# Redesigning a minibinder for a surface-adhesin protein E-like domain

The target is the surface-adhesin protein E-like domain-containing protein from a Deltaproteobacteria bacterium.

Target sequence: MPTGQAIIFLVLELMYPAWERISTEDWRSYAGSEFGLYQYDARDVHCLSNTNVRVRQKLVLSDRGRANLVKEFGSEYEKAKEIIVIREIDCPAKRICILGLTYVGDEGRVIKRESYESIEWDVITPDSVDAVLYHAICEGNGLTHK

Starting binder: MLTDEQRAAIAAAVDADDLEKLVAFPQPSMGPNTYMVSAPSRSDGGEIASYLVTVDDDTGDVEDLRKIYPDPYDPFFRRLR

Co-folded model of the target and the binder:
């Protein structure tokens, strides 16, 4: 085997981690509420099948959003800055579920993480925040819907 | 990008309490000149409300306006399992 081919492979491996670090996340704001700023990671839109897409969404908590989180779940969330939710969308069926949640505090510190293996599908309600997310994800991937 | 005239037209259409607190997020997947707009609204007692707004390129007028509601079952404040 030519030695130059092995050198090219090694150079690509050394460069790959730096490239990946530069472009690993692309959080795009798509809605707001009294509870904070809603975002999704356009870099991490993962087609699971011809119909289903996985995406991470984030709520960047406002003071009111954090207060609501503490009220509902307790004082261990007093320093929460954001909530990251992994969603799966069935684009033709217009249904969505939650695969997991991560509550993140200062400096990226994870307060709590939940993963769900039992899937509960919700209908995406017209004129809802989830409907805006649906259009951004499903329209952008060319998946069938009208 | 919204012009100052377009922002003012939107603020009037949603009955915004404070134009300076109006925030617009482009939503090209929903159509040309379409934005998700959040603002304190007099129609909602000064609370922040969100609207999907389309602006006419030719006239600068608000062409379409739909109120966007919180999800019925909020994904961020669901009970922990």

Nothing here was measured in a lab: the structures are computed, and each effect was called from a structure prediction model's score for the interface.

1. The first design combines M30->L, I68->L and Y69->R, all in binder loops. M30 packs on the target's H135, I68 on D127, S128, V129 and V132, and Y69 pairs backbone to backbone with D127 and V129. Evaluated together, these replacements give a binder predicted to bind far more weakly than the starting design, which remains the working design. The new interface has no trustworthy placement, so contacts cannot explain the drop.

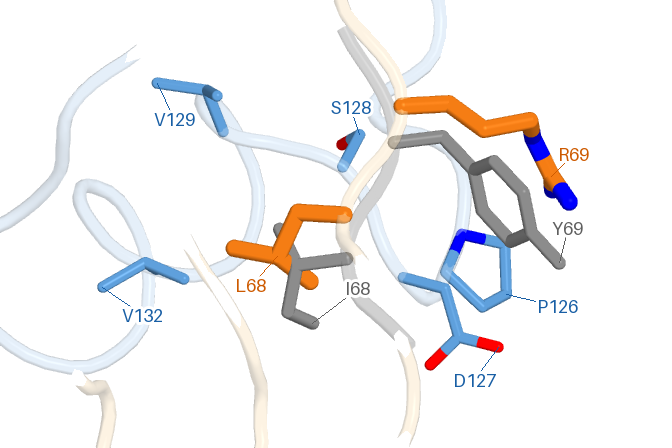
I68->L and Y69->R beside the target's P126, D127, S128, V129 and V132, with old side chains gray, new ones orange and target residues blue. These views use one predicted model apiece and draw its polar contacts as dashes; only those that persist from model to model count as bonds in the text.

2. Next come Y69->R again and R79->K. R79, on the binder's second helix, only grazes the target's F73 and Y116. Once both replacements are made, the interaction with the target is predicted to be undermined, and the working design stays. The model again cannot place the binder with confidence. Lysine keeps R79's positive charge, so a change of charge there is not the likely cause.

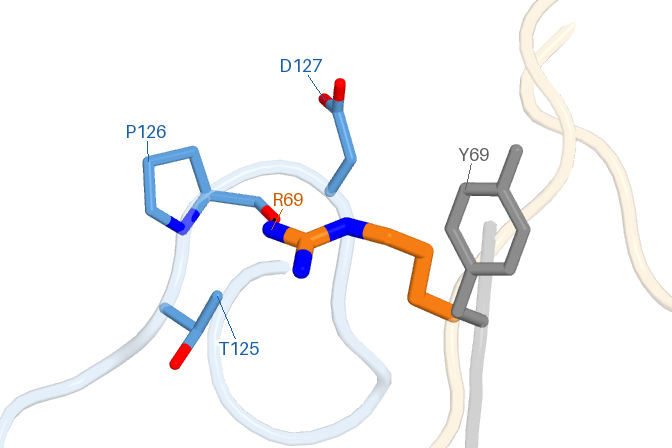
Y69->R near the target's T125, P126 and D127.

3. This design pairs I68->V, a slightly smaller hydrophobic residue at the loop position facing D127, S128, V129 and V132, with R79->L, which removes a positive charge from the helix. Compared with the working design, the pair produces much looser predicted binding and is dropped. With no dependable pose, the two effects cannot be separated.

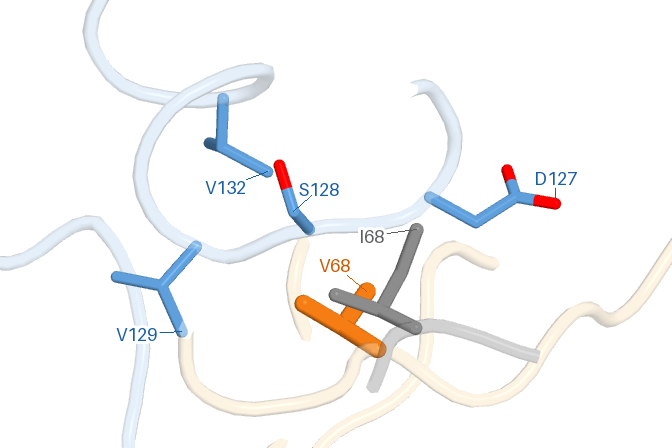
I68->V against the target's D127, S128, V129 and V132.

4. Three replacements arrive together: Q27->M, Y69->R and R79->F. Q27 sits in a loop and lightly touches the target's S29, Y30 and V132; Y69 and R79 make the contacts already described. Evaluated against the working design, this binder is predicted to bind far more weakly, so nothing is carried forward. The computed complex is too uncertain to say which change matters most.

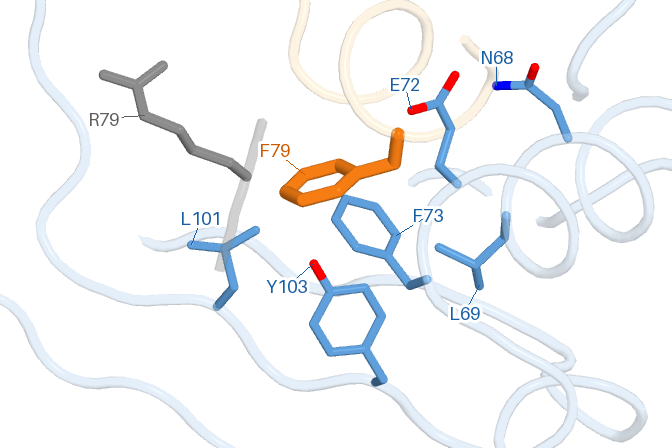
R79->F laid onto the earlier design's pose, near the target's N68, L69, E72, F73, L101 and Y103.

5. Now M36->I is joined by D71->K. M36, on the second strand, packs on the target's Y30, A31 and V132. D71, in a loop, hydrogen-bonds to S128 and to the backbone of V129 and D130, though its negative charge lies close to D130's. Once the two are in place, the interaction is predicted to be severely undermined, and the working design is kept. Lysine should suit D130 better by charge, but no reliable pose shows whether it gets there.

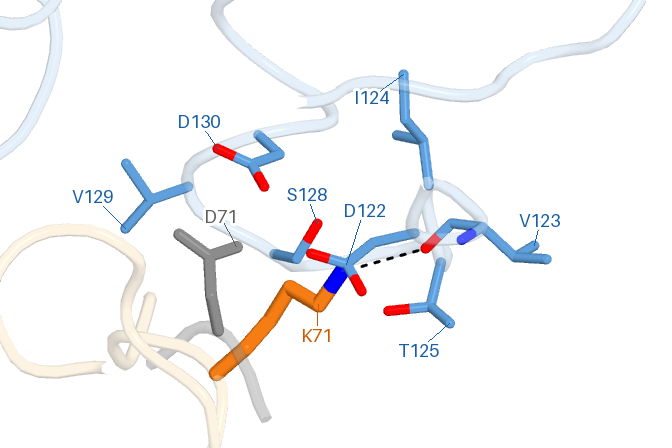
D71->K near the target's D122, V123, I124, T125, S128, V129 and D130.

6. Three strand positions change: M36->V, E47->R and I48->T. M36 packs as before, E47 pairs with the target's R64 but sits near the like-charged E34, and I48 has no steady contact. Compared with the working design, the trio produces far tighter predicted binding and becomes the new working design. V36 still packs on A31 and V132, R47 forms a salt bridge with E34, and T48 packs on S33 and pairs through its backbone with E34. Easing the repulsion at E34 probably helps, but the three cannot be credited separately.

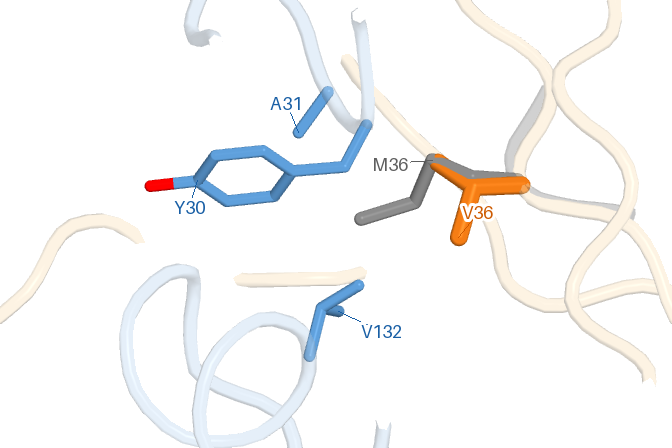
M36->V against the target's Y30, A31 and V132.

7. S29->G and R78->T both shorten side chains. S29, in a loop, hydrogen-bonds to the backbone of the target's H135, and R78, on the second helix, forms a salt bridge with D122. Evaluated against the new working design, this binder is predicted to bind more weakly, and neither change is kept. G29 merely skims H135, E139 and G140, and T78 reaches nothing steadily. Losing two polar contacts is a likely reason.

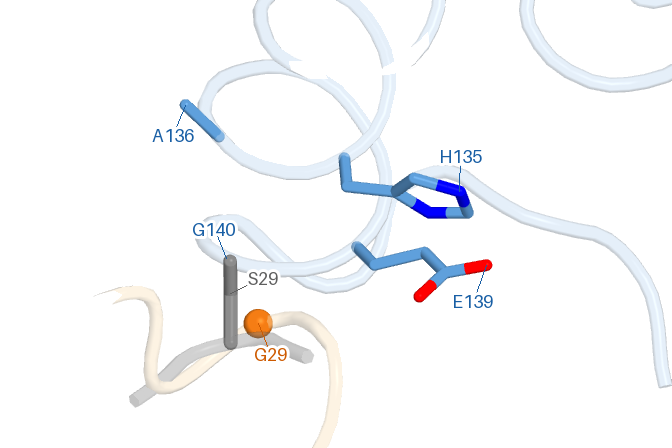
S29->G near the target's H135, A136, E139 and G140.

8. Here F25->I, F76->Q and L80->I are made together. F25, on the first strand, packs on the target's S29, Y30, A31 and L37; on the helix, F76 fills a patch of Y38, Q57, K58, L59, I83 and V85, while L80 packs on F73. Once all three are made, the interaction is predicted to be badly undermined, and the working design stands. I25 loses A31 and L37, Q76 shifts to F35 and G65, and I80 moves to E114. Polar glutamine probably suits the greasy patch poorly.

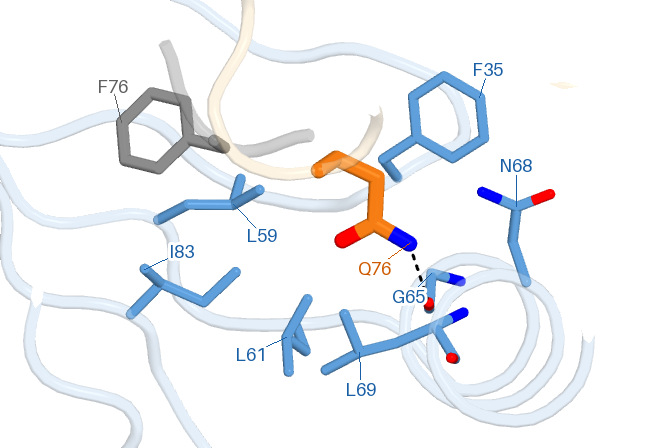
F76->Q among the target's F35, L59, L61, G65, N68, L69 and I83.

9. V36->P and I68->K follow. V36 packs on the target's A31 and V132, and I68 on S128 and V129. Compared with the working design, the pair produces much looser predicted binding and is set aside. The pose is not dependable, but a charged lysine would be a poor match for the valine that I68 packs against.

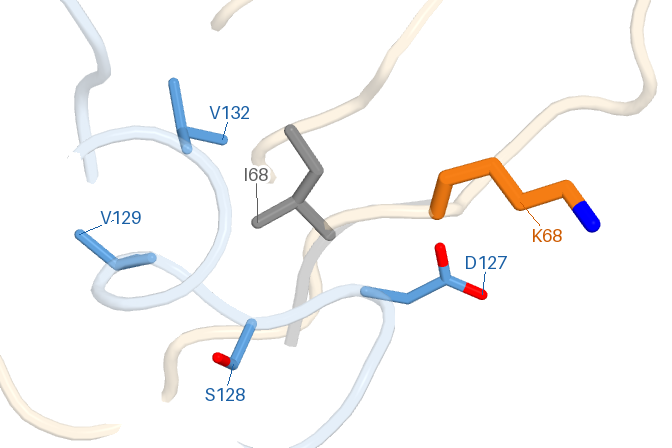
I68->K laid onto the earlier design's pose, near the target's D127, S128, V129 and V132.

10. Two neighboring loop residues change: P72->R and Y73->S. P72 just brushes the target's T125, and Y73 packs on D122. Evaluated in the model, this binder is predicted to bind more strongly than the working design and replaces it. R72 forms a salt bridge with D122; S73 still packs there, hydrogen-bonds to D130 and makes a backbone hydrogen bond to R87. A positive charge facing D122 is a likely benefit, though the pair was tested only together.

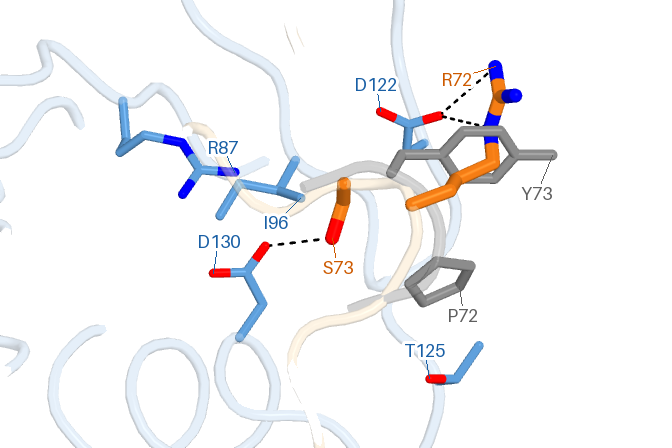
P72->R and Y73->S near the target's R87, I96, D122, T125 and D130.

11. This design carries M30->L, F76->L and R79->F. M30 now packs on the target's V132 and H135, and F76 on F35, L59, G65, N68 and L69. R79 packs on F73, Y103 and E114, hydrogen-bonds to Y77 and forms a salt bridge with E114, despite nearby K112. Once the three are made, the interaction is predicted to be undermined, and the working design remains. L30 loses V132, L76 loses G65 and N68 but gains I83, and F79 packs on F73 and L101. The smaller, non-aromatic L76 may fill its site less well.

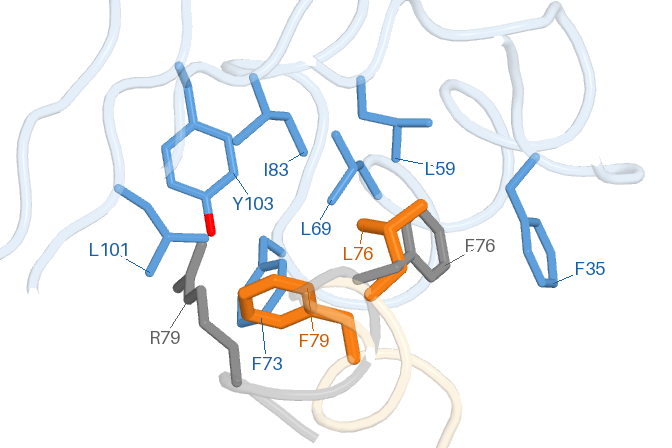
F76->L and R79->F near the target's F35, L59, L69, F73, I83, L101 and Y103.

12. Y69->R returns, paired with R79->F. Y69 still pairs by backbone with the target's D127 and V129, and R79 has the contacts just listed. Compared with the working design, these replacements produce looser predicted binding and are not kept. R69 retains both backbone bonds, so their loss is not the explanation. F79 gives up E114 and Y77 to pack on F73, I83 and L101, while the binder's P70 loses S33 and F35.

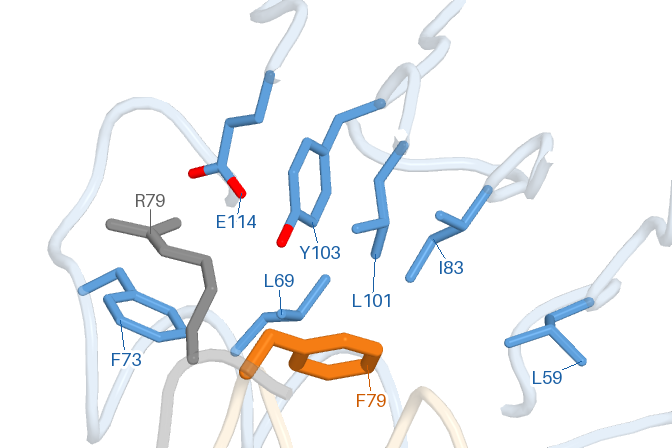
R79->F among the target's L59, L69, F73, I83, L101, Y103 and E114.

13. Y69->R now comes with two helix changes, F76->L and F77->L. F77 packs on the target's F35, beside the larger patch under F76. Evaluated together, they give a binder predicted to bind more weakly than the working design, which stays. R69 again keeps its backbone bonds and L77 still meets F35, but L76 loses G65 and N68. Trading two aromatic rings for smaller side chains may contribute.

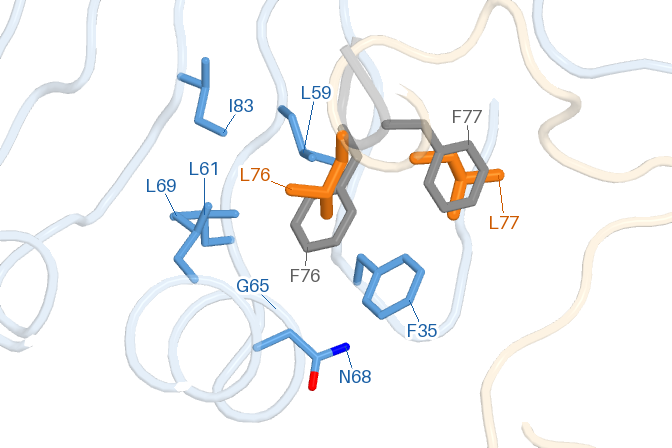
F76->L and F77->L near the target's F35, L59, L61, G65, N68, L69 and I83.

14. A12->E, on the first helix, touches nothing steadily, so its partner R79->F is the only replacement here at the interface. Once both are made, the interaction is predicted to be preserved, about as strong as in the working design, which is retained. E12 also makes no steady contact. F79 packs on the target's L69, F73 and I83, and this hydrophobic packing may offset the lost salt bridge with E114.

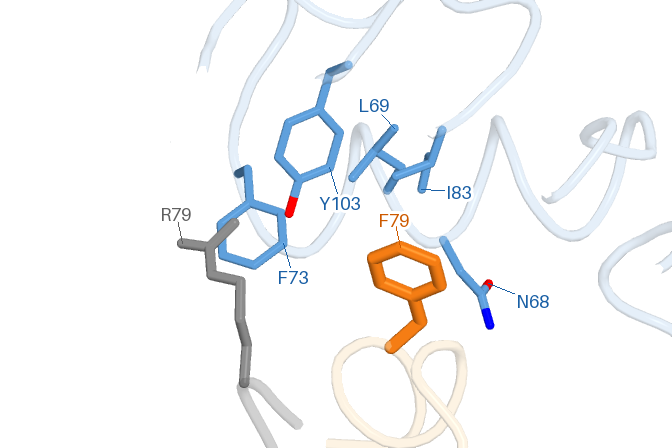
R79->F, with the old binder laid onto the new pose, near the target's N68, L69, F73, I83 and Y103.

15. F25->I is tried again, this time with F77->Y. F25 packs on the target's S29, Y30, A31 and L37, and F77 on F35. Compared with the working design, the pair produces much looser predicted binding and is dropped. I25 keeps only S29 and Y30, and Y77 hardly meets F35. Isoleucine has no aromatic ring and probably covers less of the F25 site.

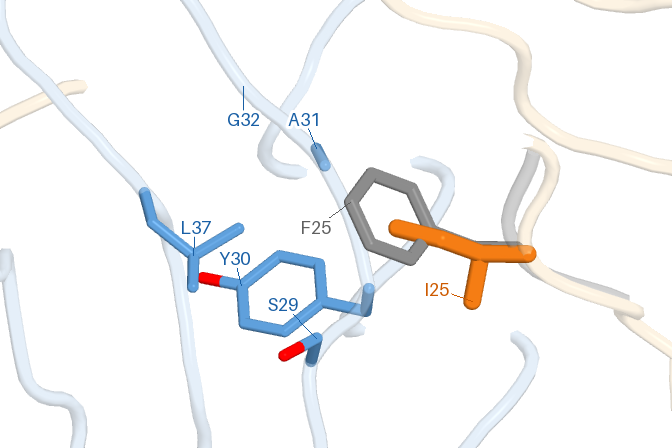
F25->I against the target's S29, Y30, A31, G32 and L37.

16. Q27->R, S50->A and R78->G are combined. Q27 hydrogen-bonds to the backbone of the target's Y30 and packs on V132, S50 hydrogen-bonds to the backbone of G32, and R78 packs on I98, L101 and Y116. Evaluated against the working design, this binder is predicted to bind far more weakly, so none is kept. R27 holds only V132, A50 lightly touches G32, and G78 reaches nothing steadily. Together, the lost hydrogen bonds and packing plausibly account for the drop.

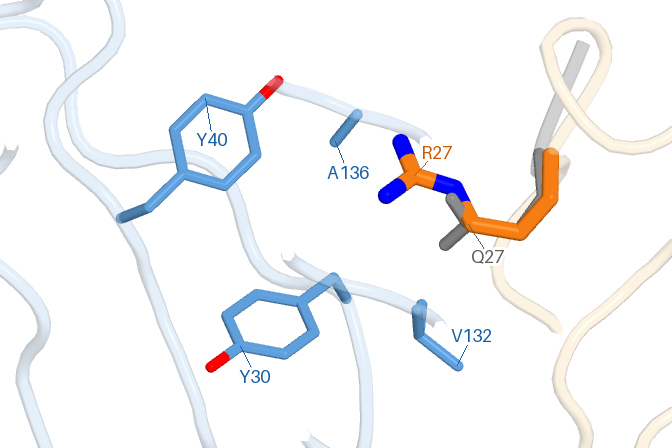
Q27->R near the target's Y30, Y40, V132 and A136.

17. The last design makes Q27->F and R47->E. Q27 has the contacts just described, and R47 packs on the target's E34 and R64. Once both are made, the interaction is predicted to be severely undermined, and the working design stands. F27 gains H135 and A136, and E47 forms a salt bridge with R64, so the new contacts alone do not explain the size of the drop. One visible loss is T48's backbone pairing with E34.

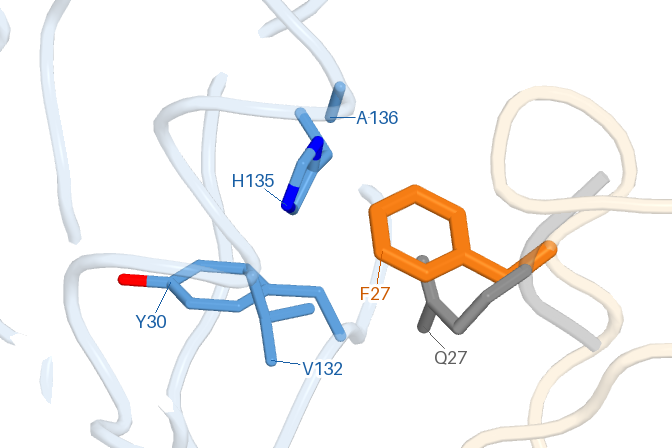
Q27->F near the target's Y30, V132, H135 and A136.

The best design overall is the one from paragraph 10, carrying V36, R47, T48, R72 and S73. It is predicted to bind far more strongly than the starting binder.

Final binder: MLTDEQRAAIAAAVDADDLEKLVAFPQPSMGPNTYVVSAPSRSDGGRTASYLVTVDDDTGDVEDLRKIYPDRSDPFFRRLR

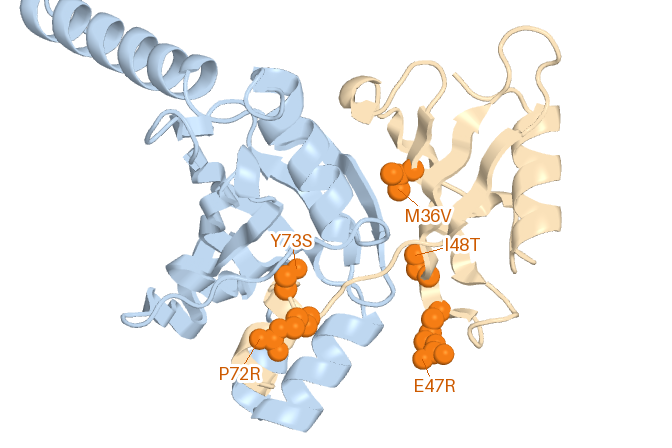
The whole final complex, with the target pale blue, the binder pale orange and the side chains that differ from the start as orange spheres.

## What this target wants from a binder

The predictions favor aromatic side chains at F25 and F76, facing the target's hydrophobic surfaces around A31 and L37 and around F35, L59 and L69. Every design that replaced either one scored worse, though always alongside other changes. F77 follows the same pattern against F35.

Charge matters at the edges. Arginine at 47 suits a site beside E34, and arginine at 72 can pair with D122, with serine at 73 beside it; each arrived in a successful group, so its own share is unknown. Small polar residues at 29 and 50, and glutamine at 27, reach the target's backbone, and designs without them fared worse.

In the loop facing D127 to V132, the predictions favor keeping I68 and Y69. Leucine, valine and lysine at 68 all came in losing combinations, as did every arginine at 69, even where the backbone bonds survived. Position 79 is more forgiving: phenylalanine there held its own when its only partner was a residue away from the interface.

What to avoid, then, is polar or undersized replacements under the aromatic patches, lost hydrogen bonds to the target's backbone, and negative charge near E34.